# Substitutions in a minibinder against a Pyramimonas obovata phosphatase

Target phosphatase sequence: MSFTTYVGDFLLEGEVQPAQVDAHLATGKYKSWLCLNSVADGETKCPKAQVEAAGIPFDSIPMGPPNWADKEGAEKILAKVAAMEKPAVIQCSTATRASAVLCAHLARKAKLDKDGALALASELGLKVGAGPPPAQAWVAMCLE

Starting binder, 64 residues: QLTEQEIARKMVVMLSQGEPISPEEREARLAEAVEALEELARRLGLDTPETREMIRNAARRLAQ

Folding the sequences together gives this model.
């Protein structure tokens, strides 16, 4: 199921088909694109060639098994999110990882602890608190 | 009572909803969020120098 949401300066996407990517690119709104899909996502595609053909910087930083608890990887992702030219797209397969990443990013910016971050996610409709335990644990790790 | 975390969280929510906006529109929305939180503080009887400083600090962090 596709989950498209706007939070702050970001569009959060799950799995996208080429026509959906084209639709986002045609808006002219987005300045950069980050894909979080890992090898474990299987046939889930990172639309690198399509996004770059439109002149938009694209990065791929895999997030998820086996490296869910990898704090070094998490810091790399959050550093990228902080540095990305905005408005920006954060895309994965079901938008759950994108939601966790954005939740942690905003919580750090606002100096929230993990409970505050989960409350923020609930208020913004980010699927972190109701999602798989790895997503909540990932956010908590980022706010230690 | 309003904590610094609650103020910052509310401000993030006010800034984050809707489609992405220009930097100028974002600045205006931030100013609106400050005014809204100051009014909320007044309505709750919490319009103190401490609360105003918490609102200012949250706004400064989120403007970056």
């Amino acid at each position: 199921m596709s989950f498209t949401t706007y939070v702050g300066d970001f569009l959060l996407e799950g799995e996208v088909q080429p026509a959906q990517v084209d639709a986002h690119l045609a808006t002219g709104k987005y300045k950069s694109w980050l894909c979080l899909n890992s090898v474990a996502d299987g046939e889930t595609k990172c639309p690198k060639a399509q996004v770059e053909a439109a002149g938009i910087p694209f990065d791929s930083i895999p997030m998820g098994p086996p490296n869910w608890a990898d704090k070094e990887g998490a810091e790399k992702i959050l550093a990228k999110v902080a540095a990305m030219e905005k408005p920006a797209v954060i895309q994965c397969s079901t938008a759950t990882r994108a939601s966790a990443v954005l939740c942690a990013h905003l919580a750090r910016k606002a100096k929230l602890d993990k409970d505050g971050a989960l409350a923020l996610a609930s208020e913004l409709g980010l699927k972190v608190g109701a999602g798989p335990p790895p997503a909540q644990a990932w956010v908590a790790m980022c706010l230690e | 009572q309003l904590t610094e975390q609650e103020i910052a969280r509310k401000m993030v929510v006010m800034l984050s909803q809707g489609e992405p906006i220009s930097p100028e529109e974002r600045e205006a929305r931030l100013a609106e969020a400050v005014e809204a939180l100051e009014e909320l503080a007044r309505r709750l009887g919490l319009d103190t120098p401490e609360t105003r400083e918490m609102i200012r600090n949250a706004a400064r962090r989120l403007a970056q």

The site has two parts. Target helices supply L106, A110, A119, L120 and L124, bordered by K109 and E123 and by a loop carrying K111, L112 and D113. Nearby lies the target's Y6–L11 stretch of strands and loop, with K29, Y30 and P87. The binder's first and third helices meet the former, and the loop after its first helix meets the latter.

All structures and binding effects here are computed, not measured. Each mutant is compared with the reference, the best design so far, and its substitutions are kept only if it becomes the reference. Substitutions always refer to the binder.

## R9E + L62Q

Binder R9 lies against target L112, A119 and L120 and forms a salt bridge with E123. Binder L62 rests on target K109 and A110. This mutant is predicted to bind far more loosely than the reference, and no reliable pose emerges. Glutamate would probably repel target E123, while glutamine makes a nonpolar contact polar; either could be responsible.

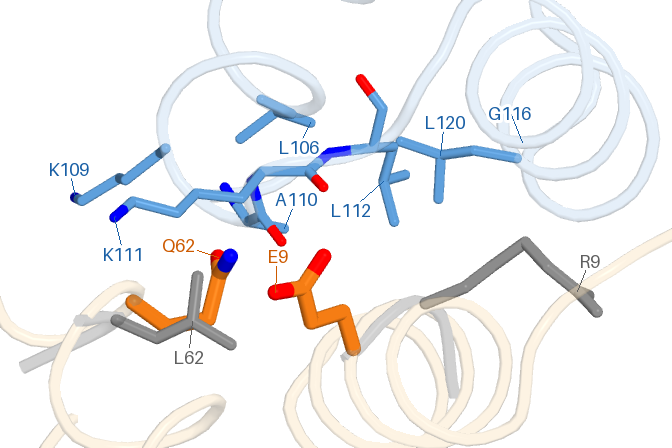
R9E + L62Q laid onto the earlier pose near target K109, A110, L112 and L120, with old side chains gray, new ones orange and target residues blue. These views use one predicted model apiece and draw its polar contacts as dashes; some don't hold up in repeat predictions, and the text doesn't count them.

## Q5D + G18Q

Binder Q5 touches target L112 and hydrogen-bonds to D113, including its backbone; binder G18 grazes target Y6 and G8. It seems from the prediction that this mutant binds far less strongly, again without a dependable pose. Aspartate may repel target D113, and the loop may need glycine's flexibility.

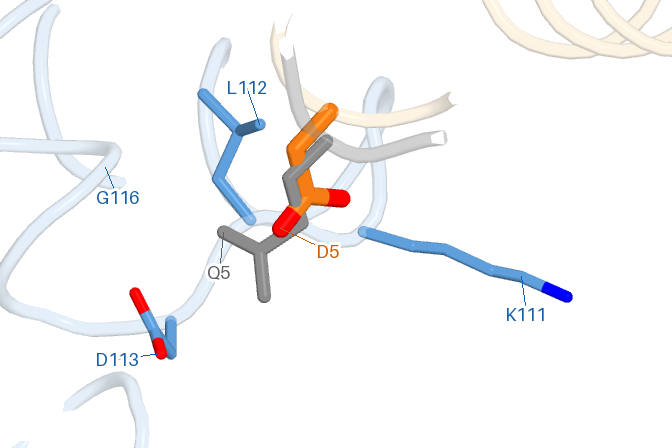
Q5D beside target K111, L112 and D113.

## L15F + E19D

Binder L15 skims target G8, and binder E19 pairs with target K29. Against the reference, the mutant roughly ties on predicted affinity. F15 remains peripheral, and the shorter D19 loses the salt bridge. That bridge may matter little, or new packing of binder P20 on target L11 and Y30 may compensate.

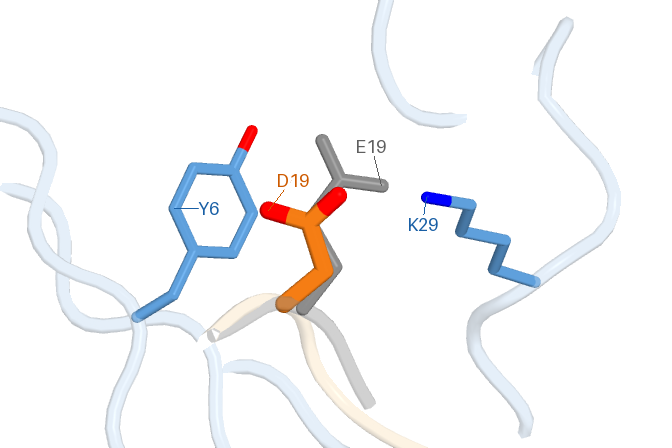
E19D with target Y6 and K29.

## V13R + Q64M

Binder V13 sits against target E123 and L124, while the backbone of binder Q64 hydrogen-bonds to target K109. With these substitutions, predicted binding suffers. M64 keeps the backbone bond. R13 touches target L124 but forms no salt bridge with E123, so its charge may bring a cost without a return.

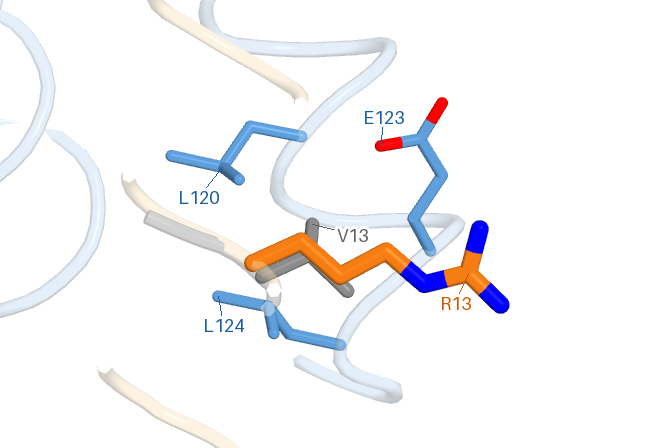
V13R near target L120, E123 and L124.

## Q17D + L62V

Binder Q17 only brushes target E123 and L124; binder L62 covers target K109 and A110. The predicted outcome is a large loss of affinity. D17 has no steady contact, and V62 scarcely reaches target K109. Valine is probably too short here, and aspartate may be unwelcome near target E123.

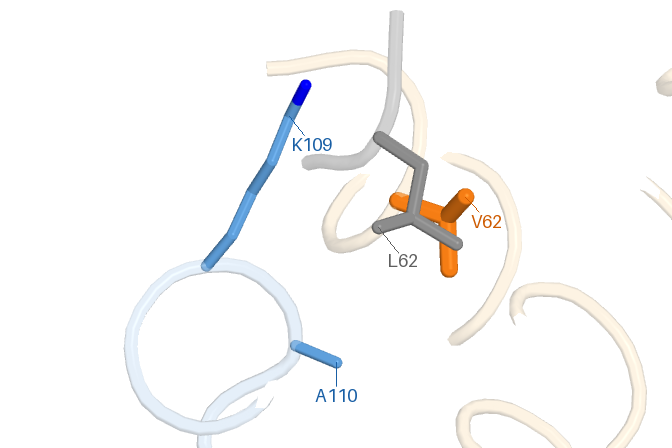
L62V beside target K109 and A110.

## I21L + R26Y

Binder I21 has no lasting target contact, and binder R26 lies near the like charge of target K109. This mutant is predicted to bind more tightly and becomes the reference. L21 makes a backbone-to-backbone hydrogen bond with target G8, Y26 lies against target D9, and binder P20 gains target D9 and F10. Relief of repulsion and a better-seated loop are both plausible causes.

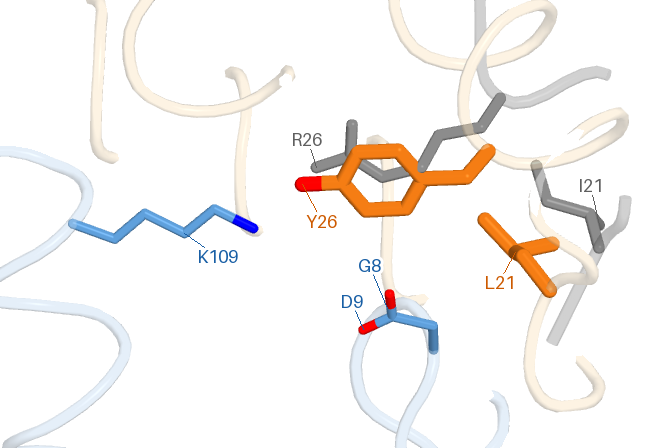
I21L + R26Y with target G8, D9 and K109.

## S22T + R61N

Binder S22 grazes target P87. Binder R61 leans on target K111, bringing positive charges together. This mutant appears in the prediction to bind more strongly, and it becomes the reference. T22 stays marginal, while N61 keeps the contact with target K111 without the charge. Reduced repulsion is the likelier explanation, although neither substitution is tried alone.

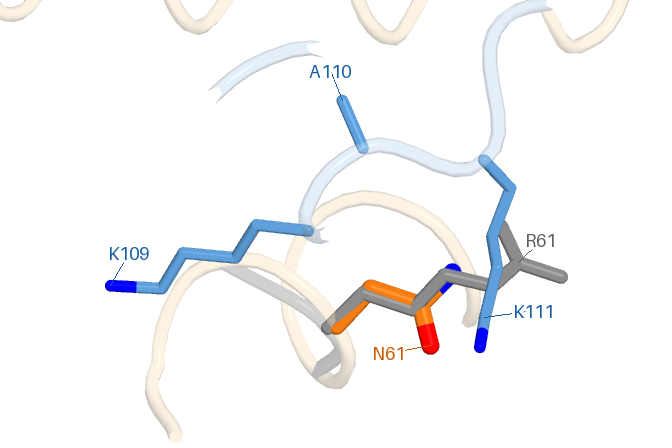
R61N next to target K109, A110 and K111.

## Q5V + P20W

Binder Q5 still engages target L112 and D113, and binder P20 now nestles among target Y6, D9, F10, L11 and Y30. Against the reference, the mutant loses heavily on predicted affinity. V5 cannot make glutamine's hydrogen bonds. W20 bonds to target D9 and touches P87 but leaves the aromatic residues, suggesting that it is too bulky for proline's niche.

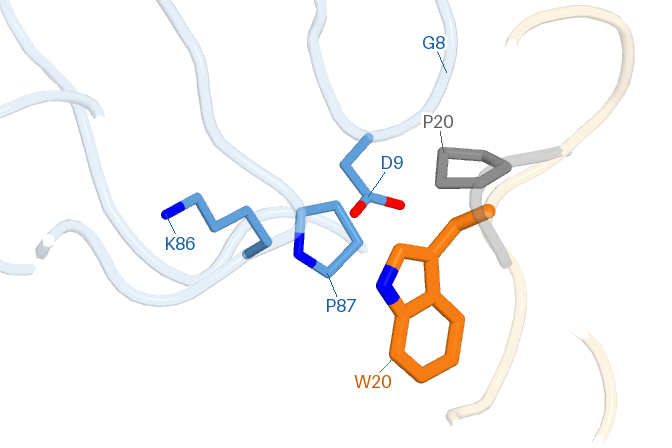
P20W near target D9, K86 and P87, with the old binder laid onto the new pose.

## V12T + P20K

Binder V12 contacts target L120, and binder P20 occupies its niche by target F10 and Y30. Here, predicted binding weakens. T12 still touches target L120, but brings a hydroxyl to a nonpolar surface. K20 contacts only target P87, so abandoning the niche probably contributes.

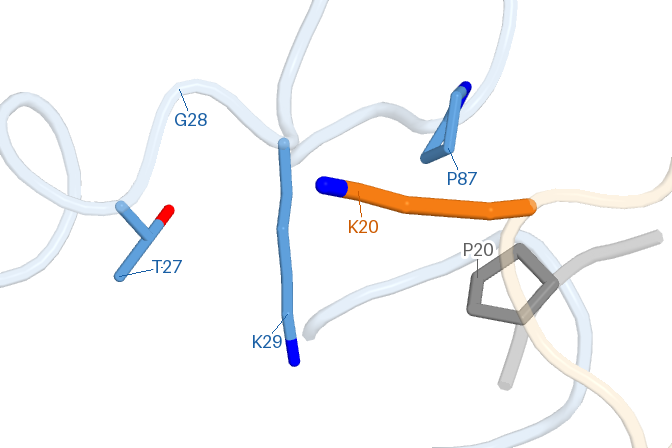
P20K near target K29 and P87, with the old binder laid onto the new pose.

## V13A + L15H

Binder V13 rests on target L124, and binder L15 barely reaches target G8. The predicted result is a steep drop in affinity. H15 settles on target G8, but A13 loses steady contact, the pose shifts, and binder R9 leaves target L112 and G116. Alanine may be too small to support the first helix.

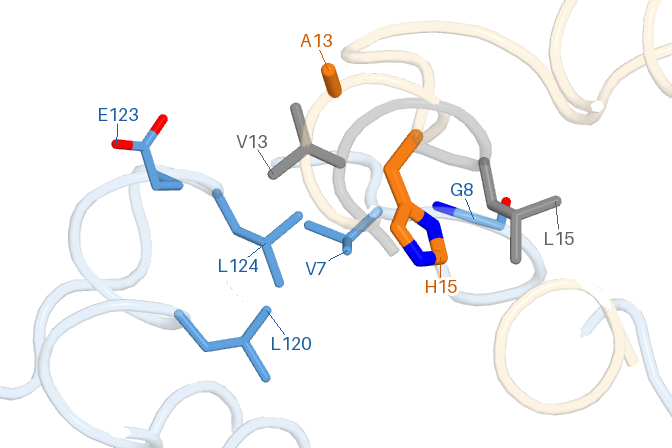
V13A + L15H with target V7, G8, L120 and L124.

## L15F + P20H

Binder L15 lies at the edge of the site by target G8, and binder P20 sits against target F10 and Y30. This mutant is predicted to bind much more loosely. F15 has no stable contact, while H20 leaves the niche for target K86 and P87, hydrogen-bonding to D9. L15F appeared earlier in a neutral mutant, so histidine is the stronger suspect.

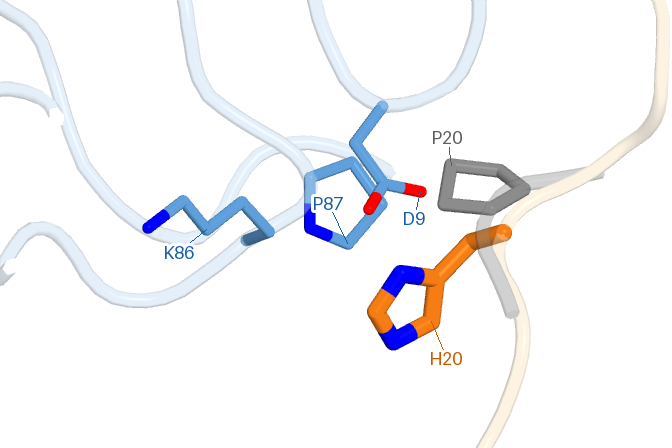
P20H near target D9, K86 and P87, with the old binder laid onto the new pose.

## V13I + Q64N

Binder V13 touches target L124, and binder Q64 bonds to target K109 through its backbone. It seems that predicted binding is about as strong as the reference's. I13 moves its contact to target E123, and N64 hydrogen-bonds to target D9 and K109. Both substitutions conserve side-chain character, which may explain the tolerance.

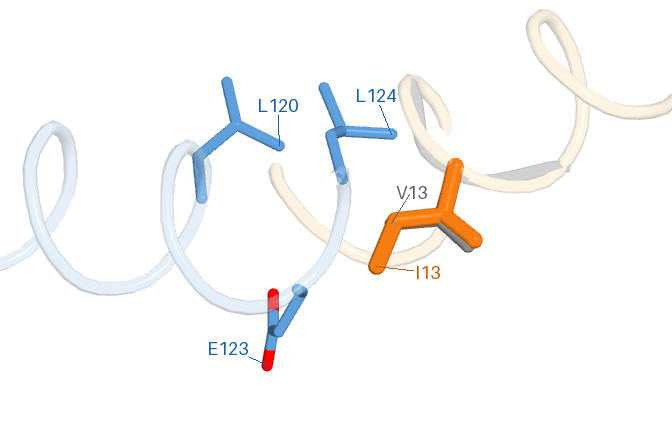
V13I beside target L120, E123 and L124.

## Y26R + N61R

Binder Y26 lies on target D9, and binder N61 on target K111. Restoring both arginines gives a mutant that loses badly to the reference on predicted affinity. R26 forms a salt bridge with target D9 but sits near K109, and R61 again approaches target K111. Repulsion from these lysines apparently outweighs the bridge.

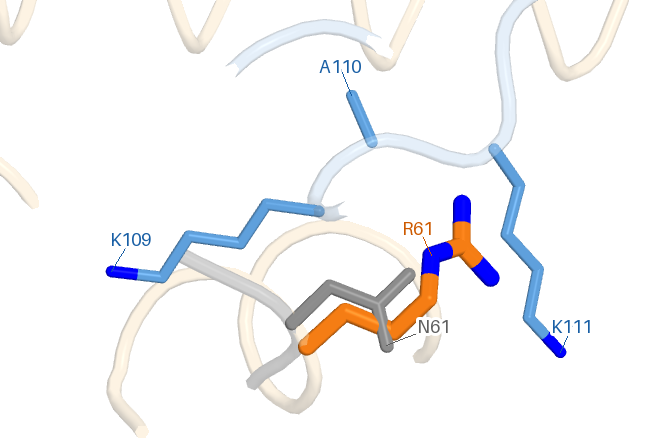
N61R next to target K109, A110 and K111.

## P20Q + E25Y + N61Q

Binder P20 fills its niche, binder E25 has no steady partner, and binder N61 touches target K111. With this combination, predicted binding suffers greatly. Q20 hydrogen-bonds to target Y30 and the F10 backbone, Q61 bonds to target K111, and Y25 stays out of contact. The new bonds may not repay lost packing, including that of binder Y26 on target D9.

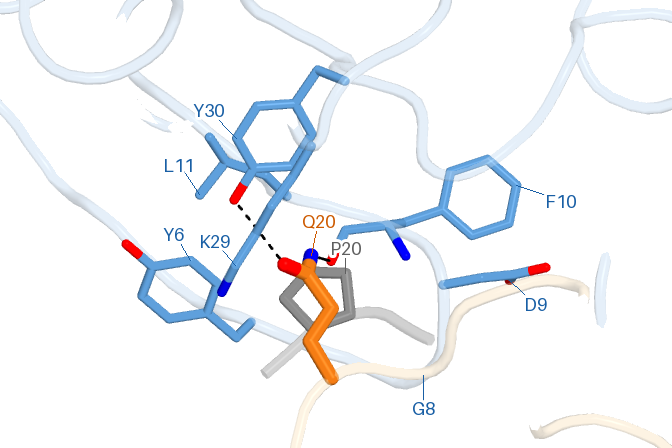
P20Q among target Y6, D9, F10, L11 and Y30.

## Q5N + V12I + P20A

Binder Q5 engages target L112 and D113, binder V12 touches target L120, and binder P20 sits among target Y6, D9, F10, L11 and Y30. The predicted outcome is a gain of affinity, making this mutant the reference.

N5 keeps target L112 but gives up the bonds to D113. I12, one carbon larger, reaches target L106 as well as L120. A20 retains target F10 and Y30, and its backbone bonds to K29. Binder L15 gains a backbone bond to target G8, against which binder L21 and Y26 now pack. Fuller nonpolar packing and a closer-fitting loop could both contribute.

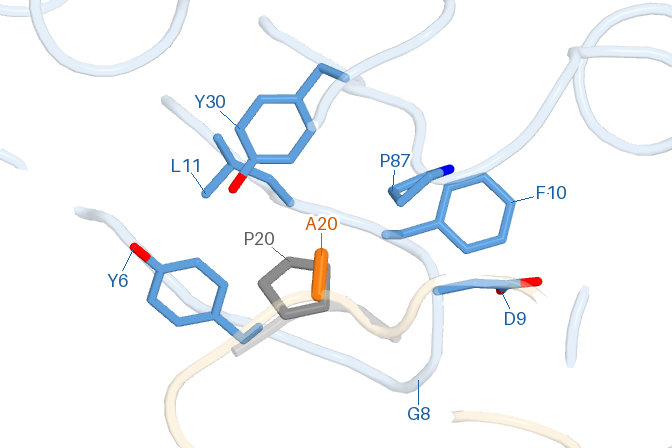
P20A among target Y6, D9, F10, L11 and Y30.

## I12Q + Y26H

Binder I12 spans target L106 and L120, and binder Y26 covers target G8 and D9. This mutant is predicted to bind far more loosely and has no trustworthy pose. A polar amide probably suits the leucines poorly, and histidine's smaller ring may not replace tyrosine.

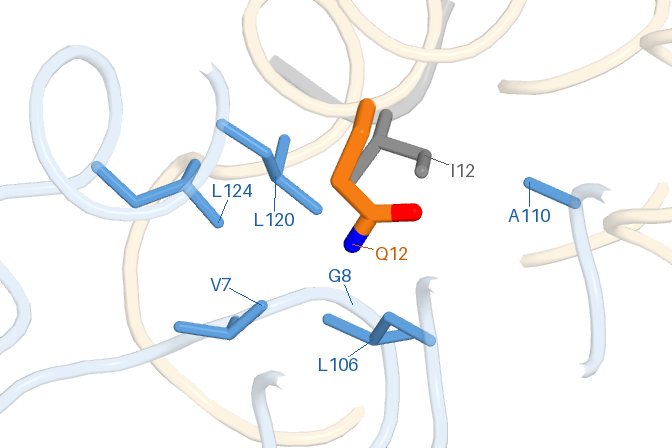
I12Q laid onto the earlier pose, near target L106, A110, L120 and L124.

## A8S + Q17M + L21F

Binder A8 skims target A110 and L112, binder Q17 grazes target Y6, and binder L21 packs and bonds with target G8. In the prediction, the mutant seems to bind about as strongly as the reference. S8 and M17 remain marginal. F21 preserves both interactions with target G8, suggesting room for a larger nonpolar side chain.

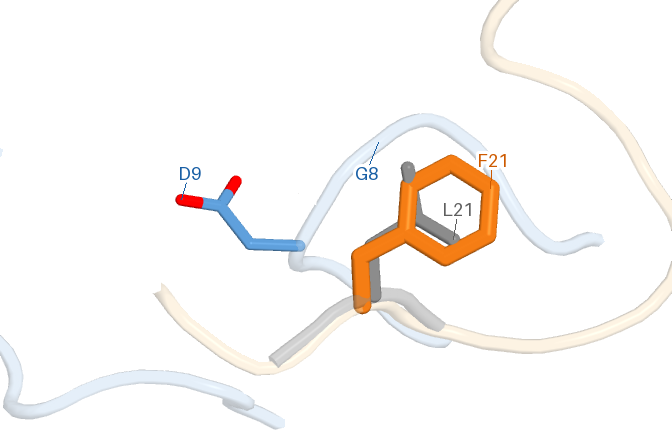
L21F with target G8 and D9.

## A8E + G18A + Q64Y

Binder A8 lightly touches target A110 and L112, binder G18 brushes target Y6, and binder Q64 bonds to target K109. Against the reference, the mutant loses on predicted affinity. E8 presses on target A110 and L112, A18 stays peripheral, and Y64 trades target K109 for D9. Placing a charge against nonpolar residues may be costly, as may the loop's lost contacts with target V7 and F10.

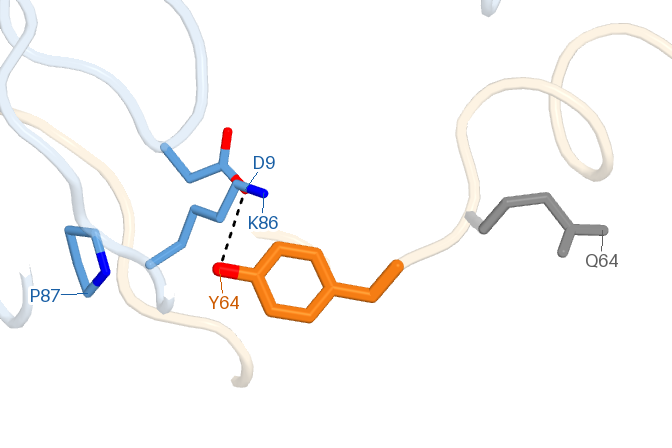
Q64Y near target D9, K86 and P87, with the old binder laid onto the new pose.

## A20P + L21I

Binder A20 contacts target F10, Y30 and K29, and binder L21 lies against target G8. With the original residues restored, predicted binding declines. P20 regains its broad packing, and I21 keeps the backbone bond. However, binder I21 and Y26 no longer pack on target G8, binder L15 loses its bond there, and binder E25 loses its salt bridge to target K29. The seating of the whole loop seems to matter more than one residue's packing.

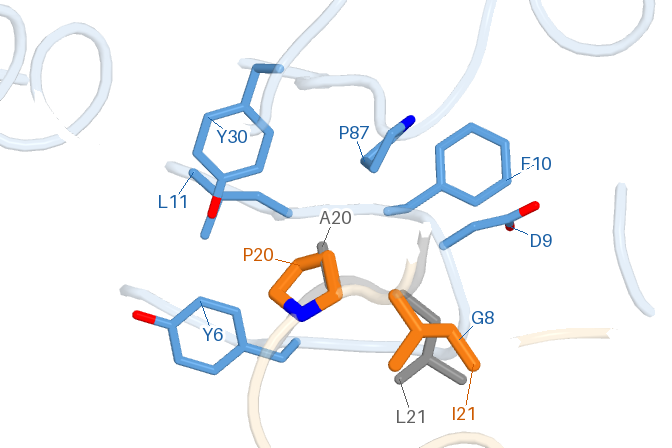
A20P + L21I with target Y6, G8, D9, F10 and Y30.

## What the target wants from a binder

The best design carries Q5N + V12I + P20A + I21L + S22T + R26Y + R61N. It has a confidently modelled interface and is predicted to bind far better than the start.

Final sequence: QLTENEIARKMIVMLSQGEALTPEEYEARLAEAVEALEELARRLGLDTPETREMIRNAARNLAQ

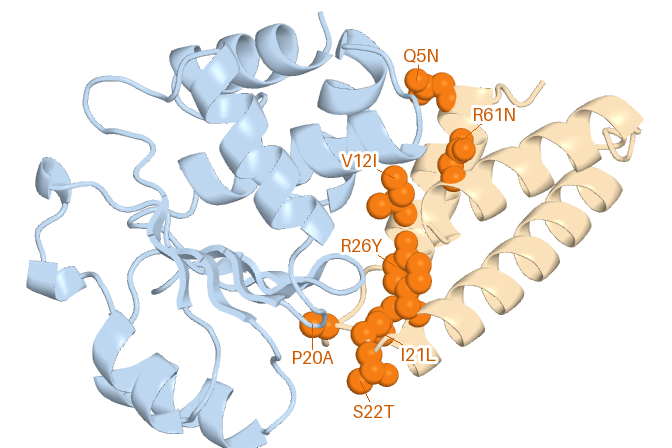
The final complex, with the target pale blue, the binder pale orange and side chains that differ from the start as orange spheres.

Because substitutions came in groups, individual preferences remain inferences. On the binder's first helix, the predictions favor isoleucine at 12 against target L106 and L120, arginine at 9 paired with target E123, valine or isoleucine at 13, and a neutral amide at 5 beside target L112.

In the loop, they favor backbone hydrogen bonds around target G8, involving binder positions 15, 16 and 21. Position 20 suits a compact residue against target F10 and Y30, with alanine in the best design, and position 21 suits leucine or phenylalanine. Binder E19 and E25 pair with target K29, though the E19 bridge may be dispensable.

Near target K109 and K111, the predictions favor uncharged residues: tyrosine at binder position 26, asparagine at 61, leucine at 62, and glutamine or asparagine at 64. They disfavor arginine at 26 and 61, acids at 5 and 9, polar residues at 12, and long or bulky side chains at 20, even ones that add hydrogen bonds.